# Nanobody substitutions against a putative endonuclease from Bacteroidota

Target, a putative endonuclease from Bacteroidota (possibly one domain of it): MKEYYVYILKCKDGSYYTGITNDMDRRLWEHREGINVKCYTYRRRPVELVYFETFIDVNQAIAFEKQVKGGQEKESSYY

Starting nanobody and first baseline, numbered sequentially along the chain: QVQLQESGGGLVQSGGSLRLSCAASRNIEDLATVGWYRQAPGNQRELVASINSNGFAQYVDSVKGRFTISRDIAENTVYLQMNSLNPEDTAVYYCKGSALANGDVRSYWGKGTQVTVSS

Computed backbone of the complex, before any changes:
């Protein structure tokens, strides 16, 4: 049984990236090392993990990720 | 560094109940999530239930309606109330805490407590 993570990275330019993964260690490594040059975070490194939440149910993780992304502009005004 | 210590395991007959405790060495509010895992002999350790910093509880299907995870912030303790136990619940139960530390996820494991359910 795998855990799912919804996480928020703070980017170099002050923007935020929200993602979902079932392997948080590998995904953080990928962001930091710039493995995917097309990723939003590639040109905005270094990135900082500032929040995460764990889920057992992938559907709840996806729903939460959508909720966080839908509210990102509002949360950015608080940060 | 967080130390986690489980207690409350033991031998119980099928249909019985146990309450497990996971005591933390410092504020459990500093943990983004605390989860209970279990490992039966010859099997991989599997997630059973978790509770996040907002108090949101989650369960795997096999324990829904029988197990309840909760926390007591004042006592720095997370509980797993296990009701209607059956022999398939027999395992070593582990507490895991995860925290955000210096931009990384850091995880802490307890040593485990044995739960044995006899038929």
């Amino acid at each position: 049984m795998k855990e799912y993570y919804v996480y928020i990275l703070k980017c170099k330019d002050g923007s935020y990236y929200t993602g979902i993964t079932n392997d948080m260690d590998r995904r953080l490594w990928e962001h930091r090392e710039g493995i995917n040059v097309k990723c939003y975070t590639y040109r905005r490194r270094p990135v900082e993990l500032v929040y995460f939440e764990t889920f057992i149910d992938v559907n709840q993780a996806i729903a939460f990720e959508k909720q966080v992304k839908g509210g990102q502009e509002k949360e950015s005004s608080y940060y | 560094q967080v130390q986690l210590q489980e207690s409350g395991g033991g031998l119980v007959q099928s249909g019985g109940s146990l309450r497990l405790s996971c005591a933390a060495s410092r504020n459990i509010e500093d943990l983004a999530t605390v989860g209970w895992y279990r490992q039966a002999p010859g099997n991989q350790r599997e997630l059973v239930a978790s509770i996040n910093s907002n108090g949101f509880a989650q369960y795997v299907d096999s324990v829904k309606g029988r197990f309840t995870i909760s926390r007591d912030i004042a006592e720095n303790t997370v509980y797993l109330q296990m009701n209607s136990l059956n022999p398939e619940d027999t395992a070593v139960y582990y507490c895991k805490g995860s925290a955000l530390a210096n931009g990384d996820v850091r995880s802490y494991w307890g040593k485990g407590t044995q739960v044995t359910v006899s038929s």

All structures and binding changes here are computed predictions, not laboratory measurements.

## Design 1: S53K

The binder's Ser53, in CDR2, makes no lasting contact with the target. With S53K, the binder is predicted to bind about as tightly as the baseline. Lysine finds no steady partner either, which probably explains why its length and charge make little difference. Ser53 stays.

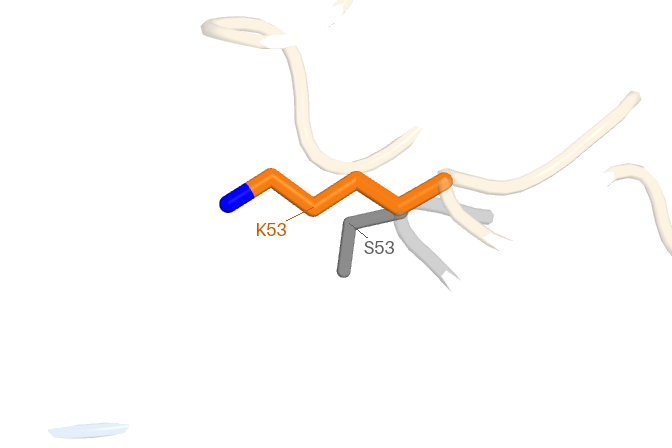
S53K, with no target residue near enough to draw; close-ups show the old side chain in gray, the new one in orange and target residues in blue. Only one of the repeated predictions is pictured each time, with dashes for its possible hydrogen bonds; the text follows the consensus of the predictions, so the two can differ.

## Design 2: A99Y

Ala99, in the binder's CDR3, only grazes the target's Phe52. Once A99Y is introduced, the modelled binding is neither tighter nor weaker. The tyrosine ring makes the same marginal contact, while the binder's neighboring Ser98 stops packing against that phenylalanine. The added bulk seems to find no useful surface, and the baseline stands.

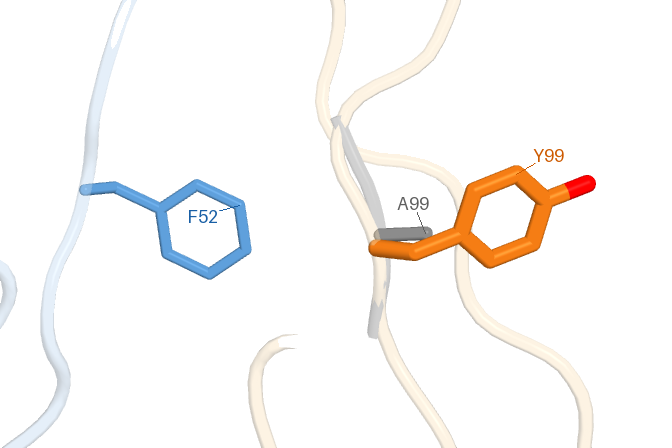
A99Y beside the target's Phe52.

## Design 3: V105F

The binder's Val105, in CDR3, rests against the target's Phe52. Carrying V105F, the binder is predicted to be much stronger than the baseline.

The new ring keeps that contact and also reaches the target's Tyr5, on a strand, and Met24, in a helix. Elsewhere, binder Lys96 gains a hydrogen bond to target Tyr5, binder Leu100 packs against target Tyr51, and binder Gly103 forms a backbone-to-backbone hydrogen bond with target Leu49. Phenylalanine likely fills a hydrophobic patch that valine is too short to span, helping the rest of the loop settle. This design becomes the baseline.

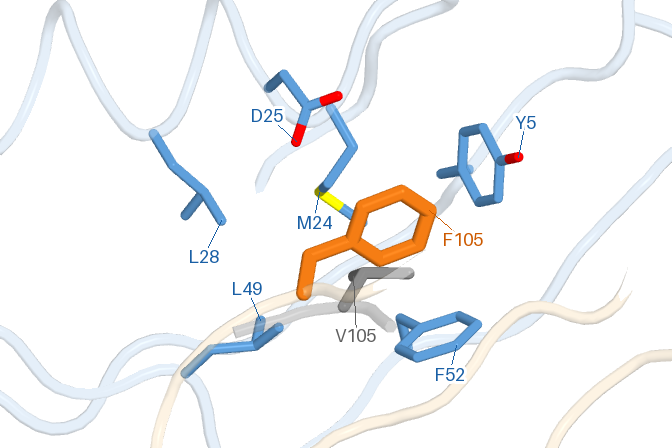
V105F among the target's Tyr5, Met24, Asp25, Leu28, Leu49 and Phe52.

## Design 4: S50R

Ser50, in the binder's CDR2, lightly brushes the target's Ile56. S50R hurts predicted binding.

Arginine packs against the target's Glu3 and Thr54, forming a salt bridge with the former and a hydrogen bond with the latter. However, the binder's Thr33 loses its own hydrogen bond and packing with Thr54, and binder Val60 leaves Ile56. The long side chain seems to displace contacts worth more than those it adds. Ser50 is retained.

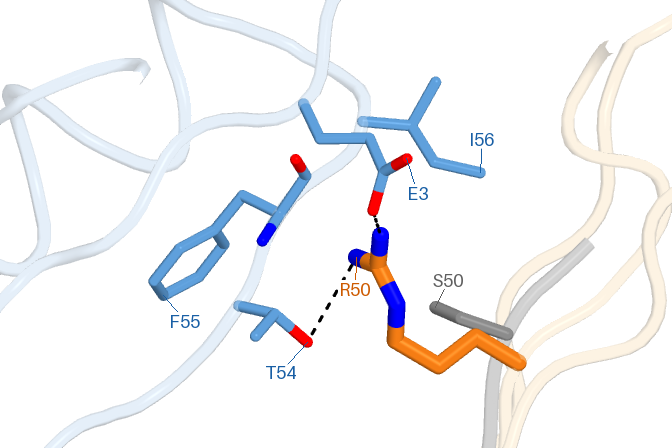
S50R with the target's Glu3, Thr54, Phe55 and Ile56.

## Design 5: N52D

The binder's Asn52, in CDR2, packs against the target's Glu53 and hydrogen-bonds to it. N52D is expected to bind far more loosely than the baseline.

No reliable bound arrangement emerges, so there are no new contacts to read. Aspartate has nearly the shape of asparagine, but it lacks the amide's hydrogen-bond donor and would put a negative charge beside the glutamate. Repulsion is a plausible cause, and the substitution is dropped.

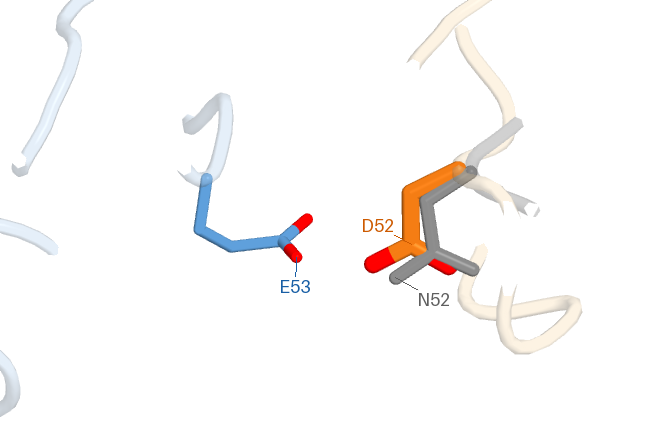
N52D overlaid on the baseline's pose, next to the target's Glu53.

## Design 6: N52Y

The same binder asparagine, bonded to the target's Glu53, now becomes tyrosine. With N52Y, the binder's predicted hold on the target loosens sharply.

Again the complex cannot be placed with confidence, so any explanation is tentative. A rigid ring may fit poorly here, or hold its hydroxyl too far out to replace the amide's hydrogen bond. The baseline keeps Asn52.

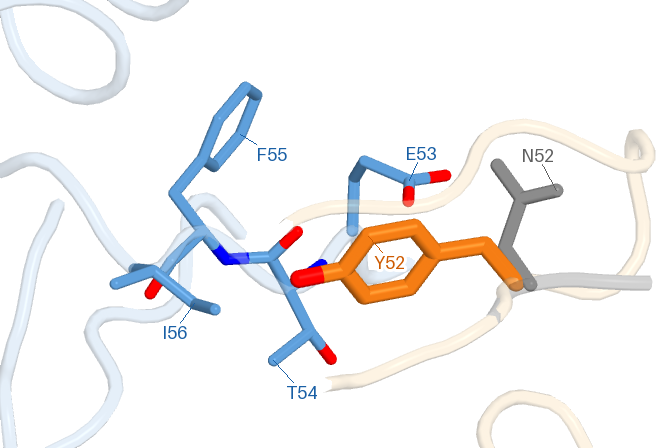
N52Y overlaid on the baseline's pose, with the target's Glu53, Thr54, Phe55 and Ile56.

## Design 7: F105L

The binder's Phe105 lies against the target's Tyr5, Met24 and Phe52. With F105L, the binder appears in the model to bind less tightly.

Leucine still reaches Met24 and Phe52 but misses Tyr5. Also lost are the hydrogen bond from binder Lys96 to Tyr5, and the packing of binder Tyr37 and Leu100 against target Glu3 and Tyr51, respectively. Taken with valine, this suggests that hydrophobicity alone is insufficient and that the ring's reach and flat face matter. Phe105 stays.

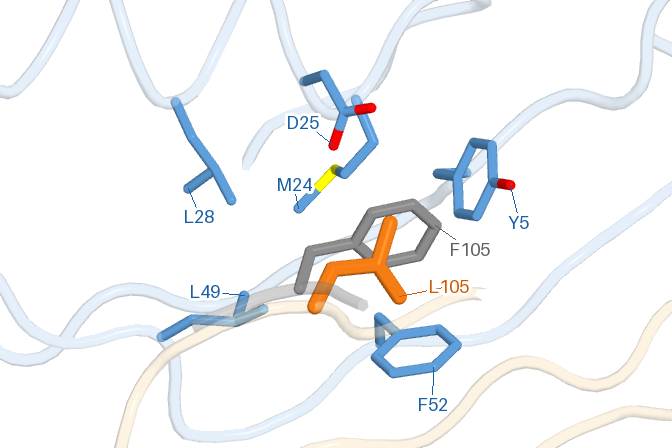
F105L among the target's Tyr5, Met24, Asp25, Leu28, Leu49 and Phe52.

## Design 8: N54G

Asn54, in the binder's CDR2, has no stable partner on the target. Once N54G is introduced, predicted binding remains about the same. Glycine likewise makes no lasting contact, and new packing between binder Phe105 and target Asp25 brings no evident benefit. The asparagine side chain seems dispensable, but the baseline is unchanged.

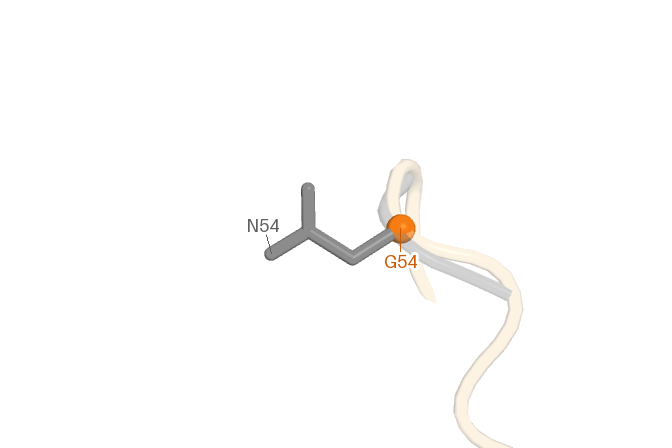
N54G, with no target residue close enough to show.

## Design 9: G103T

The binder's Gly103, in CDR3, uses its backbone to hydrogen-bond with the target's Arg32 and with the backbone of target Leu49. Carrying G103T, the binder is predicted to be weaker than the baseline.

Threonine preserves these bonds and adds packing against target Glu48, but binder Tyr37 and Leu100 lose their packing with target Glu3 and Tyr51. Glycine may permit a close approach or a backbone shape that a side chain disturbs. Gly103 is kept.

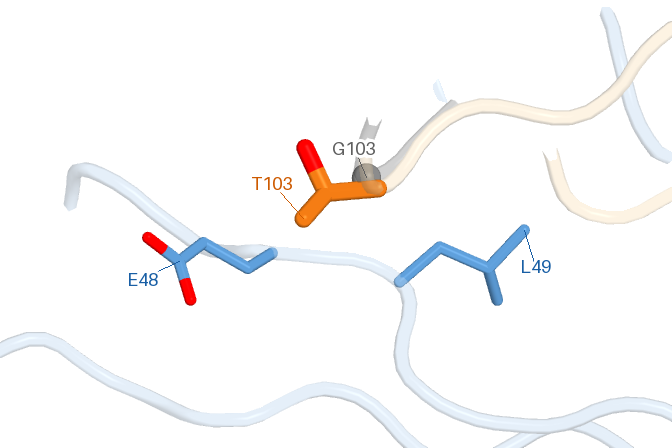
G103T beside the target's Glu48 and Leu49.

## Design 10: N52H

Histidine replaces the binder's Asn52, the packing and hydrogen-bonding partner of target Glu53. N52H weakens the computed binding.

Histidine maintains both interactions with Glu53, yet binder Thr33 loses its hydrogen bond to target Thr54, and binder Val60 comes away from target Ile56. The ring may satisfy the glutamate only by shifting the surrounding interface. The substitution is not carried forward.

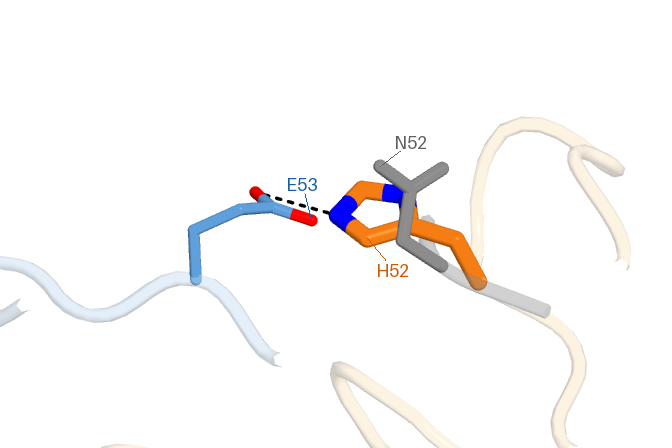
N52H next to the target's Glu53.

## Design 11: T33R

Thr33, in the binder's CDR1, hydrogen-bonds to the target's Thr54 and packs against it. T33R is predicted to be looser than the baseline.

Arginine keeps these contacts and adds a salt bridge to target Glu3, while binder Lys96 loses its hydrogen bond to target Tyr5. Lys96 already pairs with Glu3, so another positive group may compete with it. As with S50R, an added salt bridge does not guarantee a predicted gain. Thr33 remains.

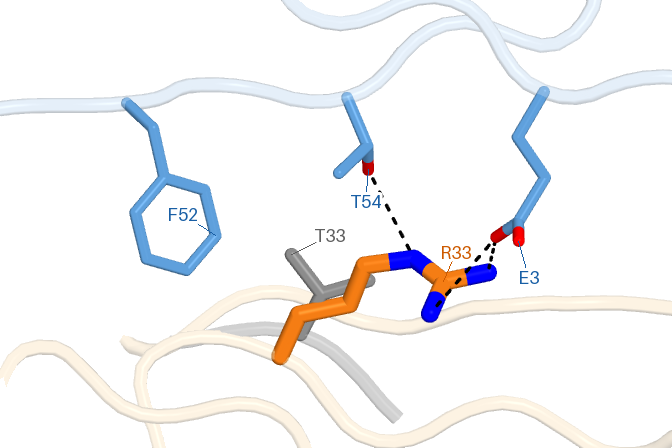
T33R with the target's Glu3, Phe52 and Thr54.

## Design 12: N52R

Arginine takes the place of the binder's Asn52, facing target Glu53. With N52R, the modelled hold on the target is essentially unchanged.

Arginine packs against Glu53, forms a salt bridge with it and hydrogen-bonds to the backbone of target Thr54. Size alone therefore seems unable to explain the tyrosine and histidine results. The site may accept a hydrogen-bond donor that is either compact or flexible, while disfavoring rings and negative charge. With no clear gain, Asn52 stays.

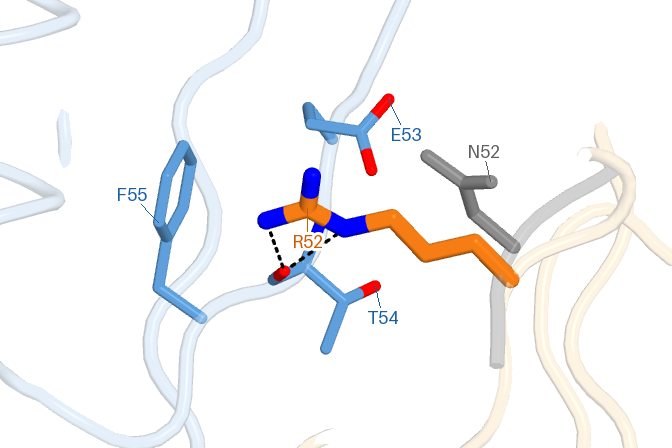
N52R with the target's Glu53, Thr54 and Phe55.

## Design 13: L100W

The binder's Leu100, in CDR3, lies along the target strand formed by Leu49, Val50, Tyr51 and Phe52. With L100W, the binder is expected to bind about as tightly as before.

Tryptophan covers the same residues and hydrogen-bonds to the backbone of Val50, while binder Phe105 gains contact with target Asp25 and Leu49. There seems to be room for a large ring, but the extra contacts bring no predicted advantage. The baseline stands.

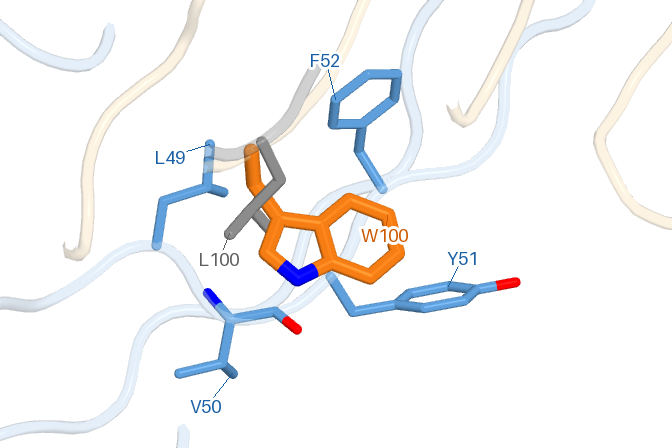
L100W along the target's Leu49, Val50, Tyr51 and Phe52.

## Design 14: S98K

Ser98, in the binder's CDR3, sits against the target's Phe52. Once S98K is introduced, the binder becomes a tighter one in the prediction.

Lys98 packs against target Phe52 and Tyr5, hydrogen-bonds to Tyr5 and forms a salt bridge with target Glu3. Binder Lys96 gives up its own bonds to Tyr5 and Glu3, and binder Val60 loses contact with target Ile56. The new lysine thus inherits the polar role of Lys96, and probably fills it better because its hydrocarbon stem also lies against the aromatic rings. S98K joins V105F in the baseline.

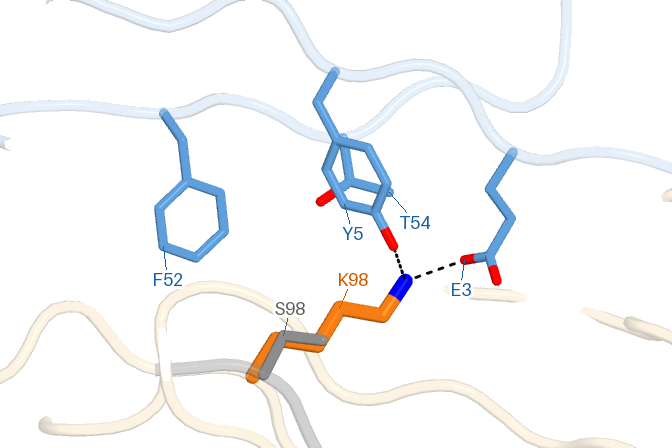
S98K with the target's Glu3, Tyr5, Phe52 and Thr54.

## Design 15: G103W

Tryptophan replaces the binder's Gly103, whose backbone bonds to target Arg32 and Leu49. Carrying G103W, the binder is predicted to be far weaker than the baseline.

The hydrogen bonds persist and the ring packs against target Glu48, so the contacts do not explain the drop. Together with threonine, the result suggests that this part of the loop needs glycine's small size or backbone freedom. The substitution is set aside.

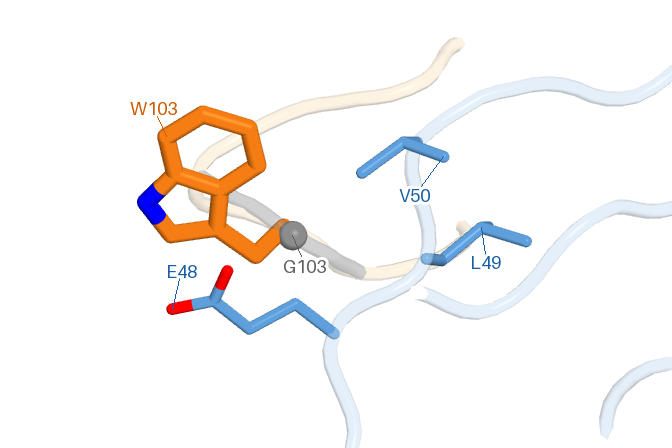
G103W near the target's Glu48, Leu49 and Val50.

## Design 16: L100V

The binder's Leu100, which contacts target Leu49 through Phe52, is shortened to valine. L100V helps predicted binding.

Valine keeps Leu49, Val50 and Phe52 but lets go of Tyr51, and binder Phe105 now packs against Leu49. That last contact also appears with tryptophan at position 100, without benefit, so it is unlikely to be the whole reason. A compact, beta-branched side chain may seat the loop better against the strand, though the contacts leave this open. L100V enters the baseline.

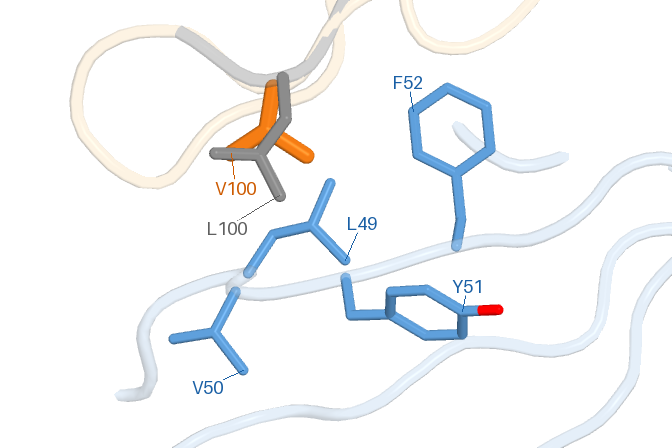
L100V along the target's Leu49, Val50, Tyr51 and Phe52.

## Design 17: Y59W

Tyr59, in the binder's CDR2, makes only glancing contact with the target's Ile56. Y59W is predicted to be practically indistinguishable from the baseline. Tryptophan gets no better purchase on Ile56, and binder Phe105 loses contact with target Leu49 at no apparent cost. The position seems peripheral, and Tyr59 stays.

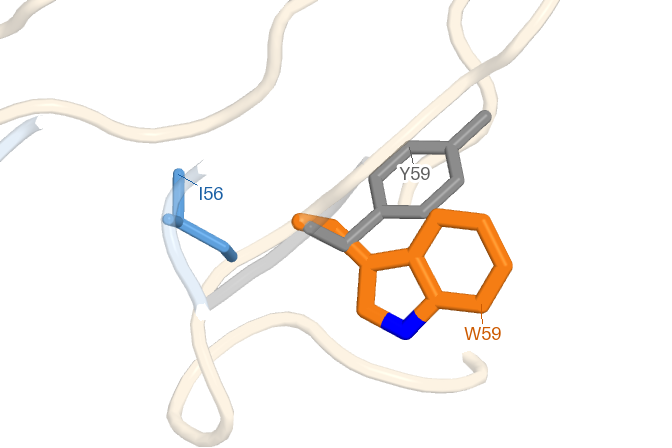
Y59W beside the target's Ile56.

## Design 18: A99G

The binder's Ala99 lies just within reach of the target's Phe52. With A99G, the predicted hold on the target stays much the same. Glycine remains in marginal contact, while binder Val100 and Phe105 lose their packing with target Val50 and Leu49, respectively. Since tyrosine is also neutral here, this side chain probably contributes little. Ala99 is retained.

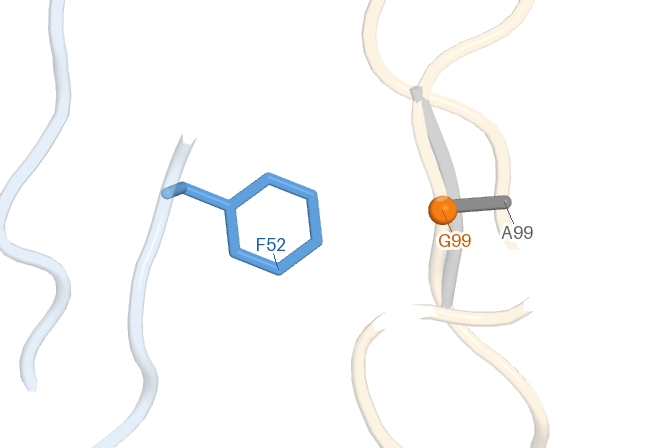
A99G beside the target's Phe52.

## The resulting binder and what the target favors

The best design is design 16, carrying S98K + L100V + V105F. It is predicted to bind much more tightly than the starting nanobody, with a confidently modelled interface.

Final sequence: QVQLQESGGGLVQSGGSLRLSCAASRNIEDLATVGWYRQAPGNQRELVASINSNGFAQYVDSVKGRFTISRDIAENTVYLQMNSLNPEDTAVYYCKGKAVANGDFRSYWGKGTQVTVSS

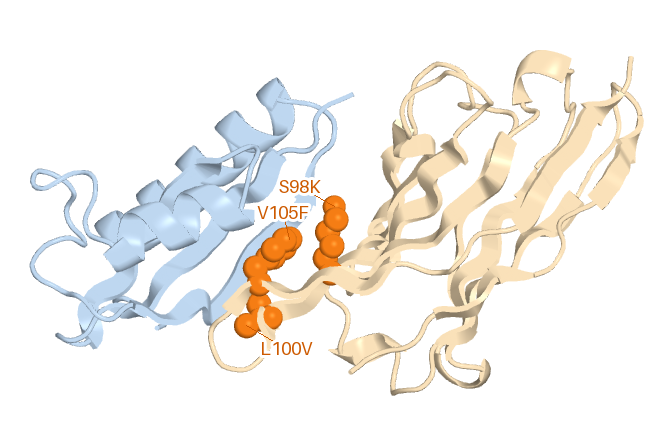
The whole final complex, with the target in pale blue, the binder in pale orange and the side chains that differ from the start as orange spheres.

The predictions favor a CDR3 that covers the hydrophobic surface around the target's Phe52. Binder position 105 does best with phenylalanine, spanning target Tyr5, Met24, Leu49 and Phe52. Position 100 favors compact valine against the strand, and position 98 a lysine that combines aromatic packing with bonds to target Glu3 and Tyr5. Position 103 favors glycine, with its backbone bonded to target Arg32 and Leu49.

Outside CDR3, the predictions favor binder Thr33 against target Thr54, and a donor such as asparagine or arginine at binder position 52, facing target Glu53. Other binder contacts persist but are untested by substitution: Ala32 with target Phe52, Tyr37 and Leu47 with target Glu3, Gln58 with target Thr54 through Ile56, Val60 with target Met1, and the salt bridge from Asp104 to target Arg32.

In the binder, the predictions argue against aspartate or rings at 52, added side chains at 103, smaller aliphatic residues at 105, and arginine at 33 or 50, where reaching target Glu3 costs existing contacts. The substitutions tried at binder positions 53, 54, 59 and 99 make little predicted difference.